# Reshaping a minibinder for a Bacillales dehydrogenase

The target is a dehydrogenase from Bacillales.

Target sequence: MSQLYRITRAFQENGESEASGISLEECKAYFASKPDFTYTTVFTVKGQTTMSIEGEFFMWSFGEAQIPFRHFQGDIYVSGTNKAVIPIMMEVAGDLRADVAEA

Starting binder: ETLPNVDIRIKIEKGKKGNKTVYYATLTLTYDDDDDDDDDVLIILITVIVDGDGKITIKFDVEYRKRKSKKLLKWFKNNKNLILSFIFRFLP

Here is the predicted structure of the unmutated complex.
């Protein structure tokens, strides 16, 4: 069954100075160092109808596929449909001192 | 005759109305007829209002029509649920 996950700091204790999440600037700096990720501001799905959406996307290249890691409001959203994404999702969460939760 | 694919570009913006979260999804639908000057454009605003209880209200408005043609508007009406399903993948 398909699952949407999020990489988030929302479950951390209130001892943090604020409940702010992962900033976009922090996210861009982190993924810039990762050779398998490509930043884009438009995500396109081609088919009978081509649909594009504007956003902040870090596309993970896996074989011929690209899997979006989408930054939105302090969280990073990732589809778990392809289970190969799970180890990299856990790595990203650890590197960003964040947690993975079902979204 | 085979109709060409409709192209949809979506921009989502977040705003507020009072204490409610509001998402504005601006859809630019383009239809490319292979004849020269027959391109068509339809712009739809979808307003998604989320109240404090998580209740969702959805409103559709036609913001712009390049042509008087019914083809693109009819196509939108027939494909509205597909488009909403795609949009909702990107709302938290």
């Amino acid at each position: 069954m398909s699952q949407l996950y999020r990489i988030t700091r929302a479950f951390q204790e209130n001892g943090e100075s604020e409940a702010s999440g992962i900033s976009l600037e922090e996210c861009k700096a982190y993924f810039a160092s990762k050779p398998d990720f490509t930043y884009t501001t438009v995500f396109t799905v081609k088919g009978q109808t081509t649909m594009s959406i504007e956003g902040e996307f870090f596309m993970w290249s896996f074989g011929e596929a690209q899997i979006p890691f989408r930054h939105f409001q302090g969280d990073i959203y990732v589809s778990g449909t392809n289970k190969a994404v799970i180890p990299i999702m856990m790595e990203v969460a650890g590197d960003l001192r964040a947690d993975v939760a079902e979204a | 005759e085979t109709l060409p694919n409709v192209d949809i570009r979506i921009k989502i913006e977040k705003g507020k109305k009072g204490n409610k979260t509001v998402y504005y999804a601006t859809l630019t639908l383009t239809y490319d007829d292979d004849d020269d000057d027959d391109d068509d454009v339809l712009i739809i605003l979808i307003t998604v209002i989320v109240d404090g209880d998580g209740k969702i209200t959805i409103k559709f408005d036609v913001e712009y029509r390049k042509r008087k043609s019914k083809k693109l508007l009819k196509w939108f009406k027939n494909n509205k649920n597909l488009i909403l399903s795609f949009i909702f993948r990107f709302l938290p």

All structures and outcomes here are computed predictions, not laboratory measurements.

## Trial 1: Pro92Val

Pro92Val is strongly favored by the calculation and is kept. At the binder's C-terminus, proline rests against target Phe72, whereas valine also reaches Tyr77. Binder Lys14 meanwhile shifts its packing from target Gln73 to Phe72. A small, branched hydrophobic residue seems to fit this aromatic patch well.

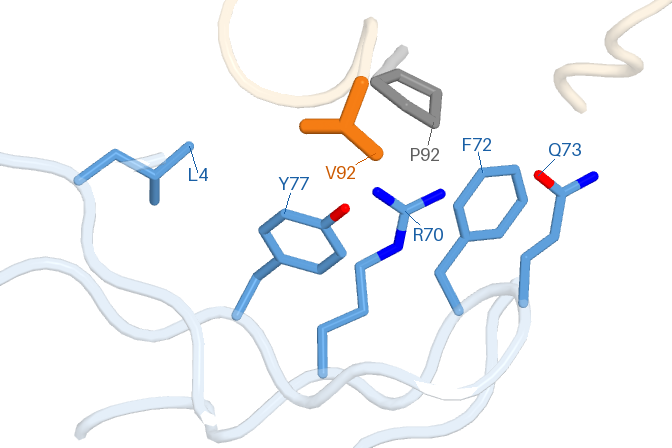
Pro92Val near target Phe72 and Tyr77, with the old side chain gray, the new one orange and target residues blue. Throughout, dashed lines are the polar contacts of just the one model drawn; the description keeps to bonds found in a majority of the models.

## Trial 2: Ile8Leu + Arg89Asp

Ile8Leu + Arg89Asp is predicted to bind worse and is dropped. In the binder's first strand, Leu8 keeps the backbone hydrogen bonds to target Thr50 and Ser52 but loses Thr49, while binder Leu82 loses target Met51. Helix position 89 only skims the target with either charge. Lost packing may be the cost, though neither change is isolated.

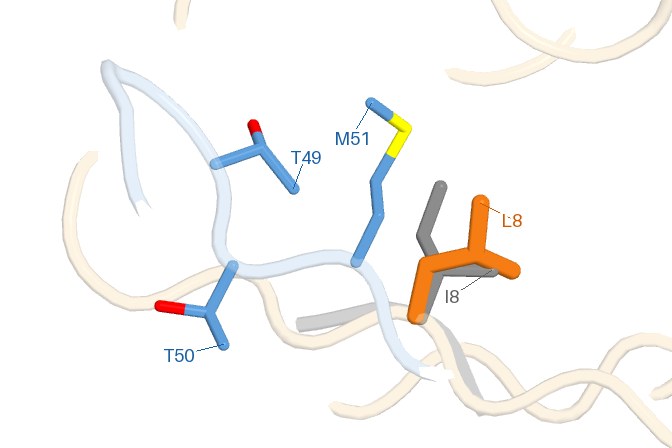
Ile8Leu beside target Thr49, Thr50 and Met51.

## Trial 3: Ile8Val + Arg9Trp

Ile8Val + Arg9Trp is expected to enhance affinity, and both changes carry forward. Val8 preserves the strand pairing but gives up target Thr49. Trp9 trades arginine's salt bridge with target Glu54 for a hydrogen bond and spreads across Val42 and Ser52. That broader coverage plausibly helps, although valine may contribute too.

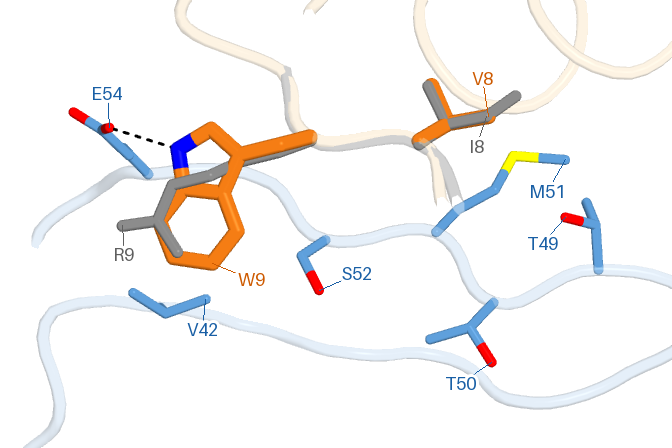
Ile8Val + Arg9Trp with target Val42, Met51, Ser52 and Glu54.

## Trial 4: Lys14Arg + Phe86Tyr

Lys14Arg + Phe86Tyr is far inferior by the score and is discarded. Arg14 gains hydrogen bonds to target Gln73, but in the binder's helix Tyr86 loses target Phe43 and Ile53. A hydroxyl is costly to bury among nonpolar residues, which makes tyrosine the likelier cause.

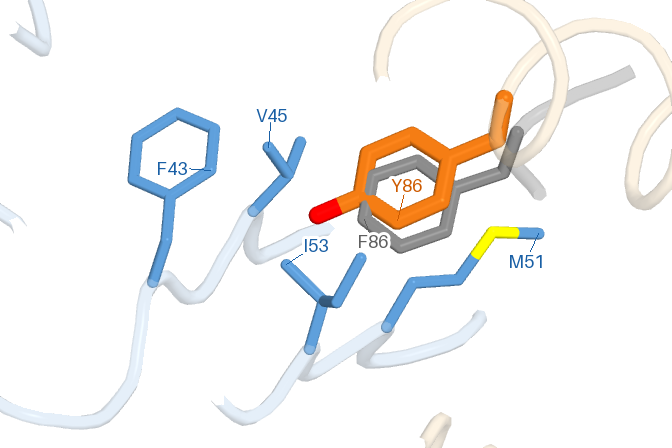
Phe86Tyr among target Phe43, Val45, Met51 and Ile53.

## Trial 5: Trp9Arg + Val92Pro

The double reversion Trp9Arg + Val92Pro is predicted to bind much worse, so Trp9 and Val92 stay. Arg9 recovers the salt bridge to target Glu54 but leaves Val42 and Ser52, and binder Phe86 loses target Phe43. Proline does reach target Tyr77 this time, so that contact alone may not explain valine's earlier advantage.

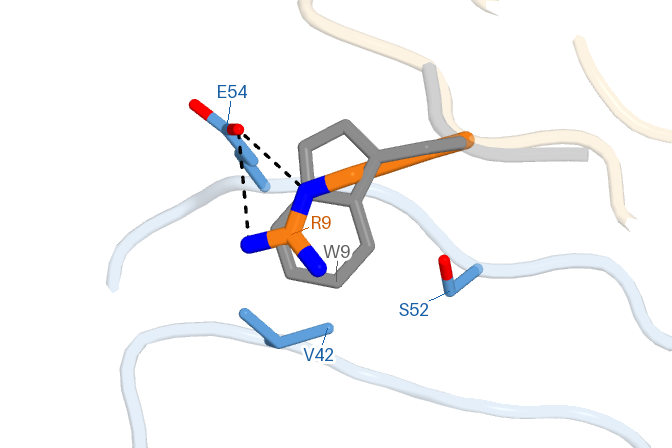
Trp9Arg beside target Val42, Ser52 and Glu54.

## Trial 6: Arg89His + Val92Leu

Arg89His + Val92Leu is strongly disfavored by the calculation and is rejected. His89 remains peripheral, while Leu92 leaves target Phe72 and Tyr77, and binder Lys14 slips from Phe72 to Gln73. Leucine is hydrophobic too, so its departure suggests that size and shape matter at this patch.

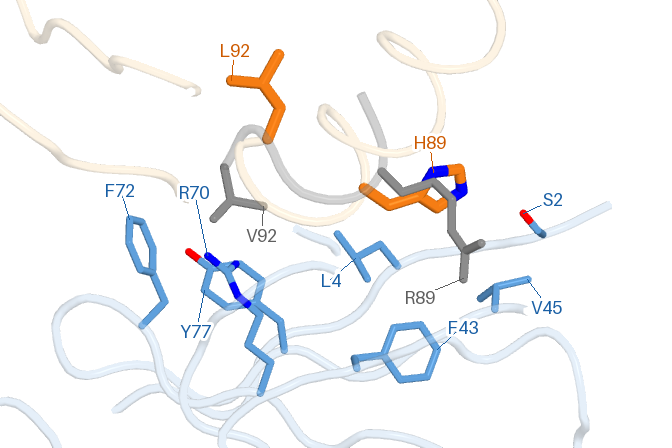
Arg89His + Val92Leu with target Leu4, Phe43, Phe72 and Tyr77.

## Trial 7: Asp7Ser + Ile10Arg

Asp7Ser + Ile10Arg is expected to reduce affinity sharply and is not kept. Binder Ile10 lies against target Ile53 and makes backbone hydrogen bonds with Ser52 and Glu54; arginine loses all of this. The pose shifts, with binder Val6 replacing Val8 opposite target Thr50. A long, charged side chain in a hydrophobic position probably disrupts the pairing.

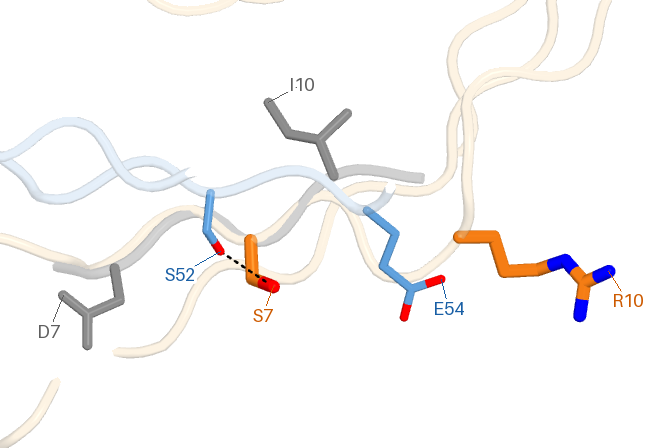
Asp7Ser + Ile10Arg near target Ser52 and Glu54, with the old binder overlaid on the new pose.

## Trial 8: Lys14Tyr

Lys14Tyr is predicted to be harmful, so lysine stays. At this strand position, tyrosine retains target Phe72 and adds Gln73. The contacts do not explain the decline.

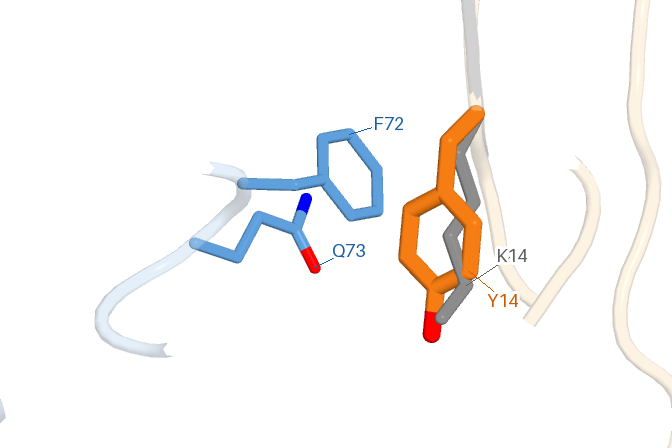
Lys14Tyr beside target Phe72 and Gln73.

## Trial 9: Leu82Gln

Leu82Gln is predicted to be harmless, but offers no gain and is not adopted. Both side chains reach from the binder's helix to target Met51, suggesting that this position tolerates a polar tip.

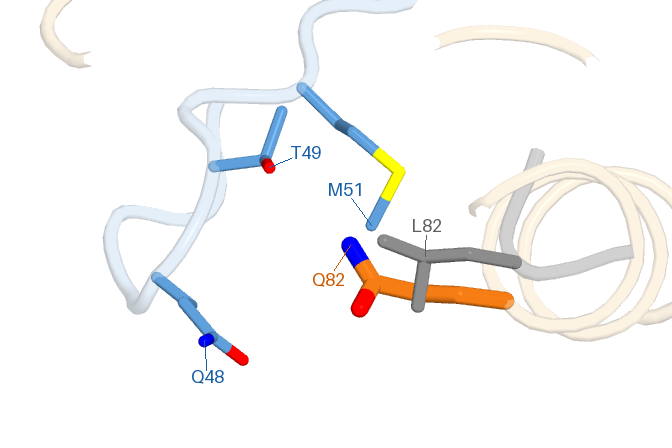
Leu82Gln near target Gln48, Thr49 and Met51.

## Trial 10: Phe86Val + Phe90Met

Phe86Val + Phe90Met is predicted to bind far worse and is dropped. In the best design so far, these helix rings cover target Phe43, Val45, Met51, Ile53, Phe57 and Arg70 between them. The variant cannot be placed reliably, so its contacts are unknown. Smaller or more flexible replacements presumably cannot cover that largely hydrophobic surface.

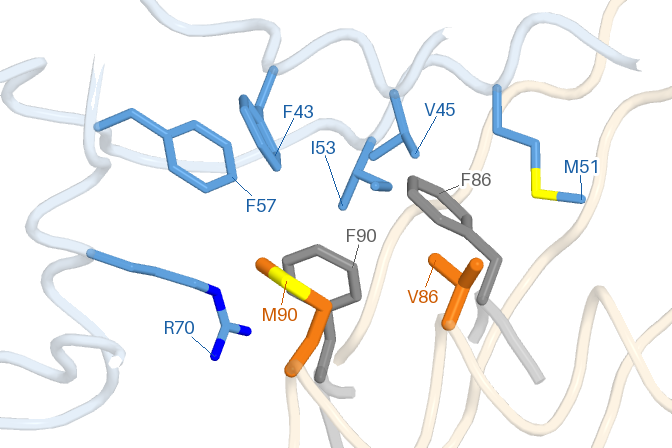
Phe86Val + Phe90Met with target Phe43, Met51, Ile53, Phe57 and Arg70.

## Trial 11: Val6Leu + Phe86Ala

Val6Leu + Phe86Ala is heavily disfavored by the calculation and is discarded. Again the pose is too uncertain to interpret. Binder Val6, in a loop, only grazes target Thr49 and Thr50, so removal of the well-packed Phe86 ring is the more plausible cause.

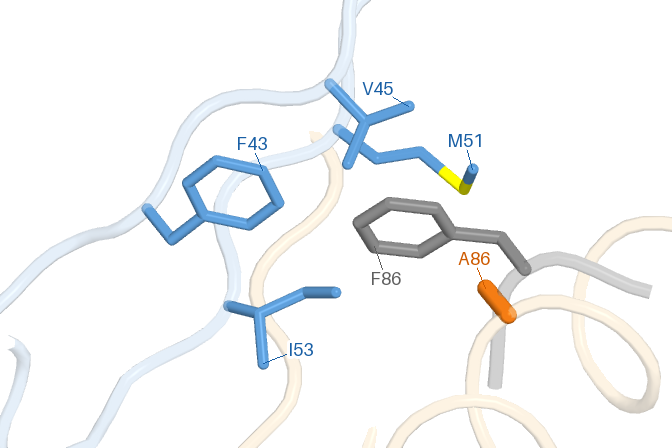
Phe86Ala with target Phe43, Val45, Met51 and Ile53.

## Trial 12: Ile12Leu + Thr28Ile + Leu82Met

Ile12Leu + Thr28Ile + Leu82Met is superior by the score and becomes the best design so far. Leu12 maintains contact with target Ile53, and position 28, in the binder's second strand, has no consistent target contact before or after. Flexible Met82 reaches target Thr49 as well as Met51. That is the visible gain, but the credit cannot be assigned to one change.

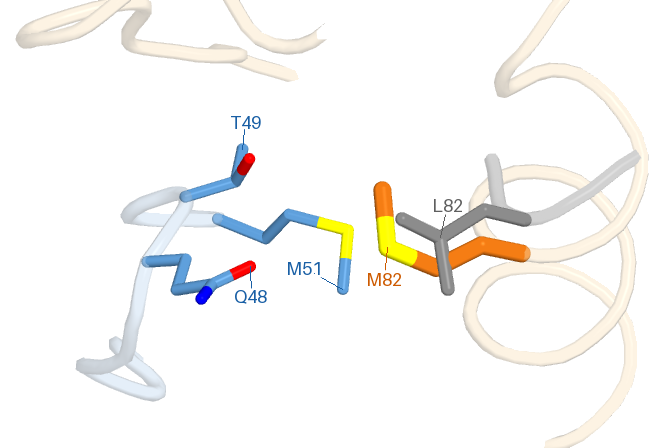
Leu82Met near target Gln48, Thr49 and Met51.

## Trial 13: Asp7Glu + Lys11Glu

Asp7Glu + Lys11Glu is expected to reduce affinity and is rejected. Binder position 7 still only brushes target Thr50. Position 11 lies against target Glu54, so replacing lysine with glutamate brings negative charges together, and repulsion is a reasonable explanation.

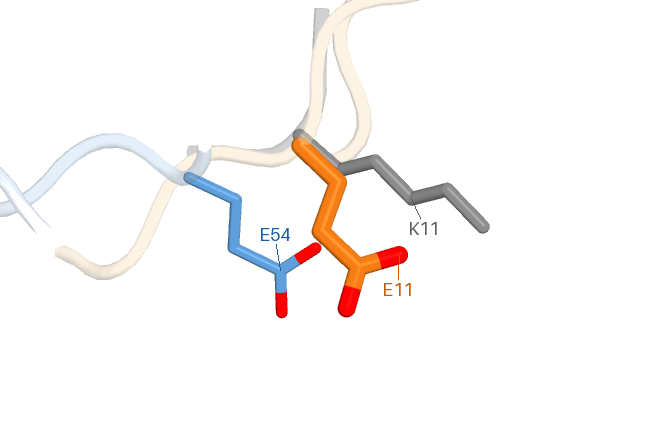
Lys11Glu beside target Glu54.

## Trial 14: Val8Ile + Phe86Tyr

Val8Ile + Phe86Tyr is predicted to be very harmful and is dropped. Ile8 regains target Thr49 as binder Met82 loses it, and Tyr86 again loses target Phe43. Tyrosine has now fared badly with different partners, strengthening the inference that its hydroxyl is unwelcome here.

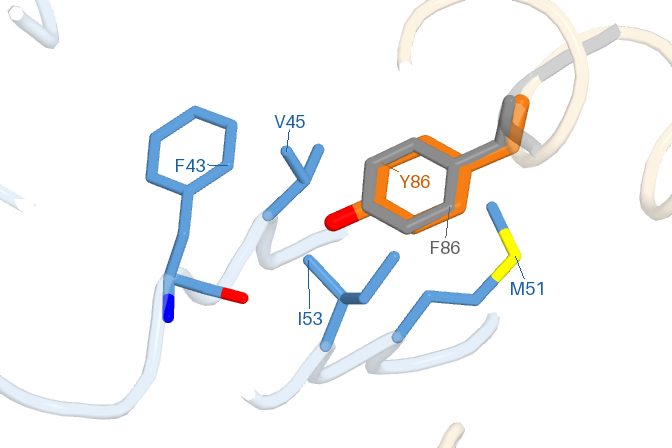
Phe86Tyr among target Phe43, Val45, Met51 and Ile53.

## Trial 15: Asp32Arg + Lys59Gln + Arg89Gln

Asp32Arg + Lys59Gln + Arg89Gln is about level by the score and is not retained. Binder loop position 32 and strand position 59 make no lasting target contact. Gln89 merely exchanges a glancing touch of target Phe43 for one of Leu4.

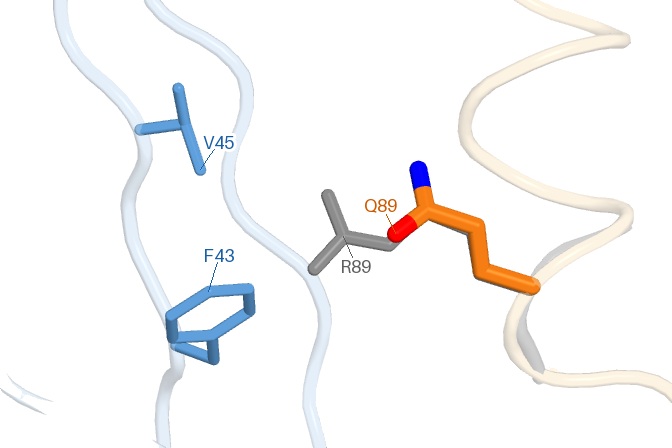
Arg89Gln near target Phe43 and Val45.

## Trial 16: Asp37Gly + Ile83Val

Asp37Gly + Ile83Val is predicted to bind about as well as the best design so far, which stands. Loop position 37 does not engage the target. In the helix, Val83 meets target Met51 more fully than isoleucine does, without evident benefit.

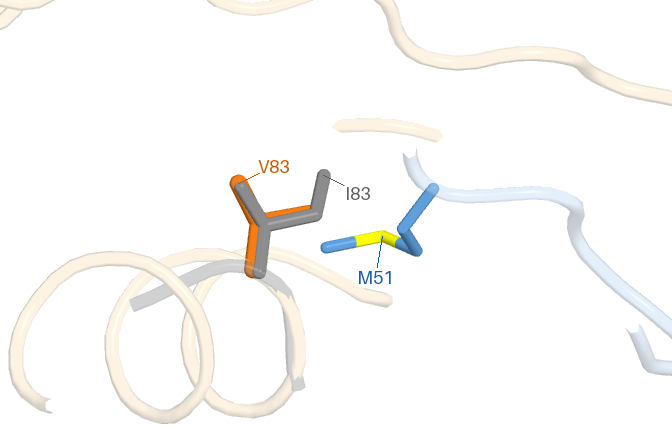
Ile83Val beside target Met51.

## Trial 17: Asp7Ser + Asp39Leu

Asp7Ser + Asp39Leu is neutral in the calculation and is set aside. Ser7 skims target Thr50 as aspartate does, and loop position 39 stays outside the interface. Tolerance of serine here points to Ile10Arg as the damaging change in trial 7.

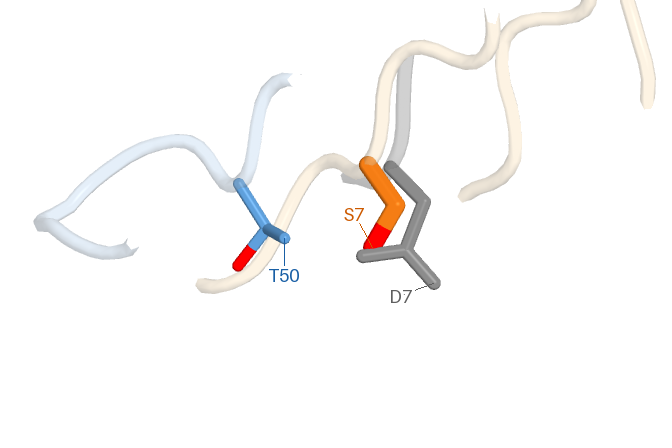
Asp7Ser beside target Thr50.

## Trial 18: Asp7Ser + Ala25Val + Asp34Pro

Asp7Ser + Ala25Val + Asp34Pro is expected to leave affinity about unchanged and is not kept. Ser7 remains marginal, and strand position 25 and loop position 34 lack stable target contacts. Binder Ile10 gains packing with target Ser52, while Leu12 loses target Ile53 and Met82 loses target Thr49. Those lost contacts appear dispensable or compensated.

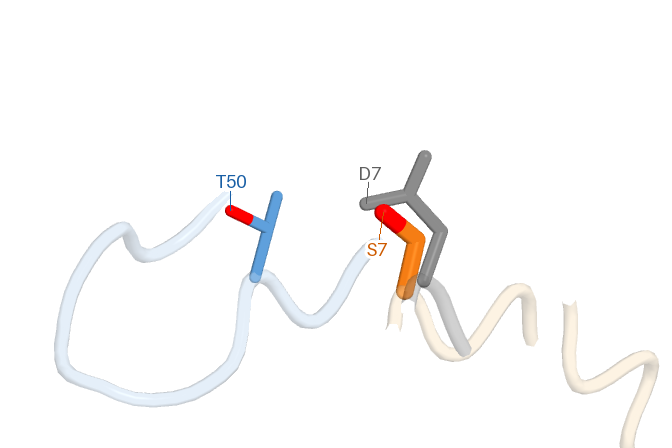
Asp7Ser next to target Thr50.

## Trial 19: Ile58Val + Phe88Lys

Ile58Val + Phe88Lys is predicted to be harmless but no better, and is not adopted. Neither strand position 58 nor helix position 88 consistently meets the target, which probably explains why this phenylalanine is replaceable.

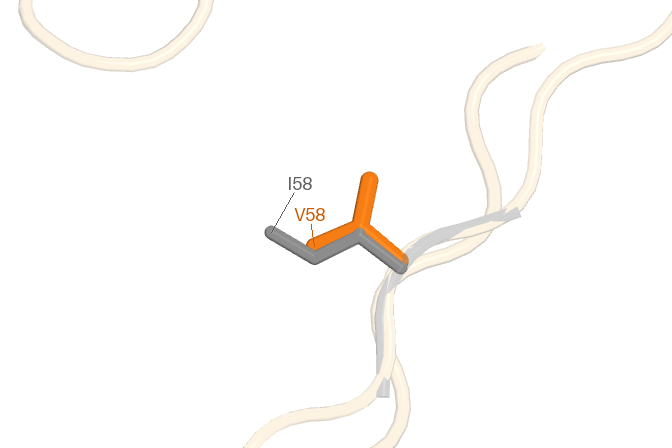
Ile58Val, with no target residue close enough to draw.

## The final design

The best design overall comes from trial 12 and carries Ile8Val + Arg9Trp + Ile12Leu + Thr28Ile + Leu82Met + Pro92Val. It is predicted to bind far better than the starting binder, with a confidently modelled interface.

Final binder: ETLPNVDVWIKLEKGKKGNKTVYYATLILTYDDDDDDDDDVLIILITVIVDGDGKITIKFDVEYRKRKSKKLLKWFKNNKNMILSFIFRFLV

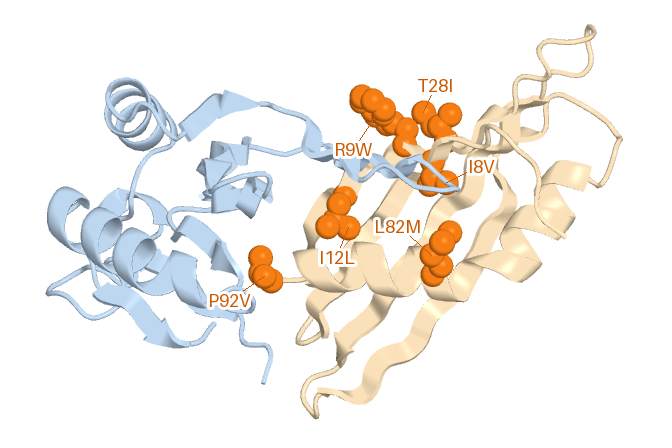
The final complex, with the target pale blue, the binder pale orange and side chains that differ from the start as orange spheres.

## What this target wants

The predictions favor a binder strand whose positions 8 and 10 pair with the backbone of target Thr50, Ser52 and Glu54. Aliphatic side chains at 8, 10 and 12 meet target Met51 and Ile53, while Trp9 covers target Val42, Ser52 and Glu54. Lysine is preferred at 14 over tyrosine, and apparently at 11 over glutamate.

From the binder's helix, Phe86 and Phe90 cover the hydrophobic surface around target Phe43 and Ile53. Trp75 and the more tolerant position 82 sit by target Thr49, and compact Val92 suits target Phe72 and Tyr77.

The calculation disfavors designs with arginine at 10, tyrosine or small residues at 86, or proline or leucine at 92, although most of that evidence comes from combined changes. Changes confined to the fringe of the interface, or beyond it, make little predicted difference.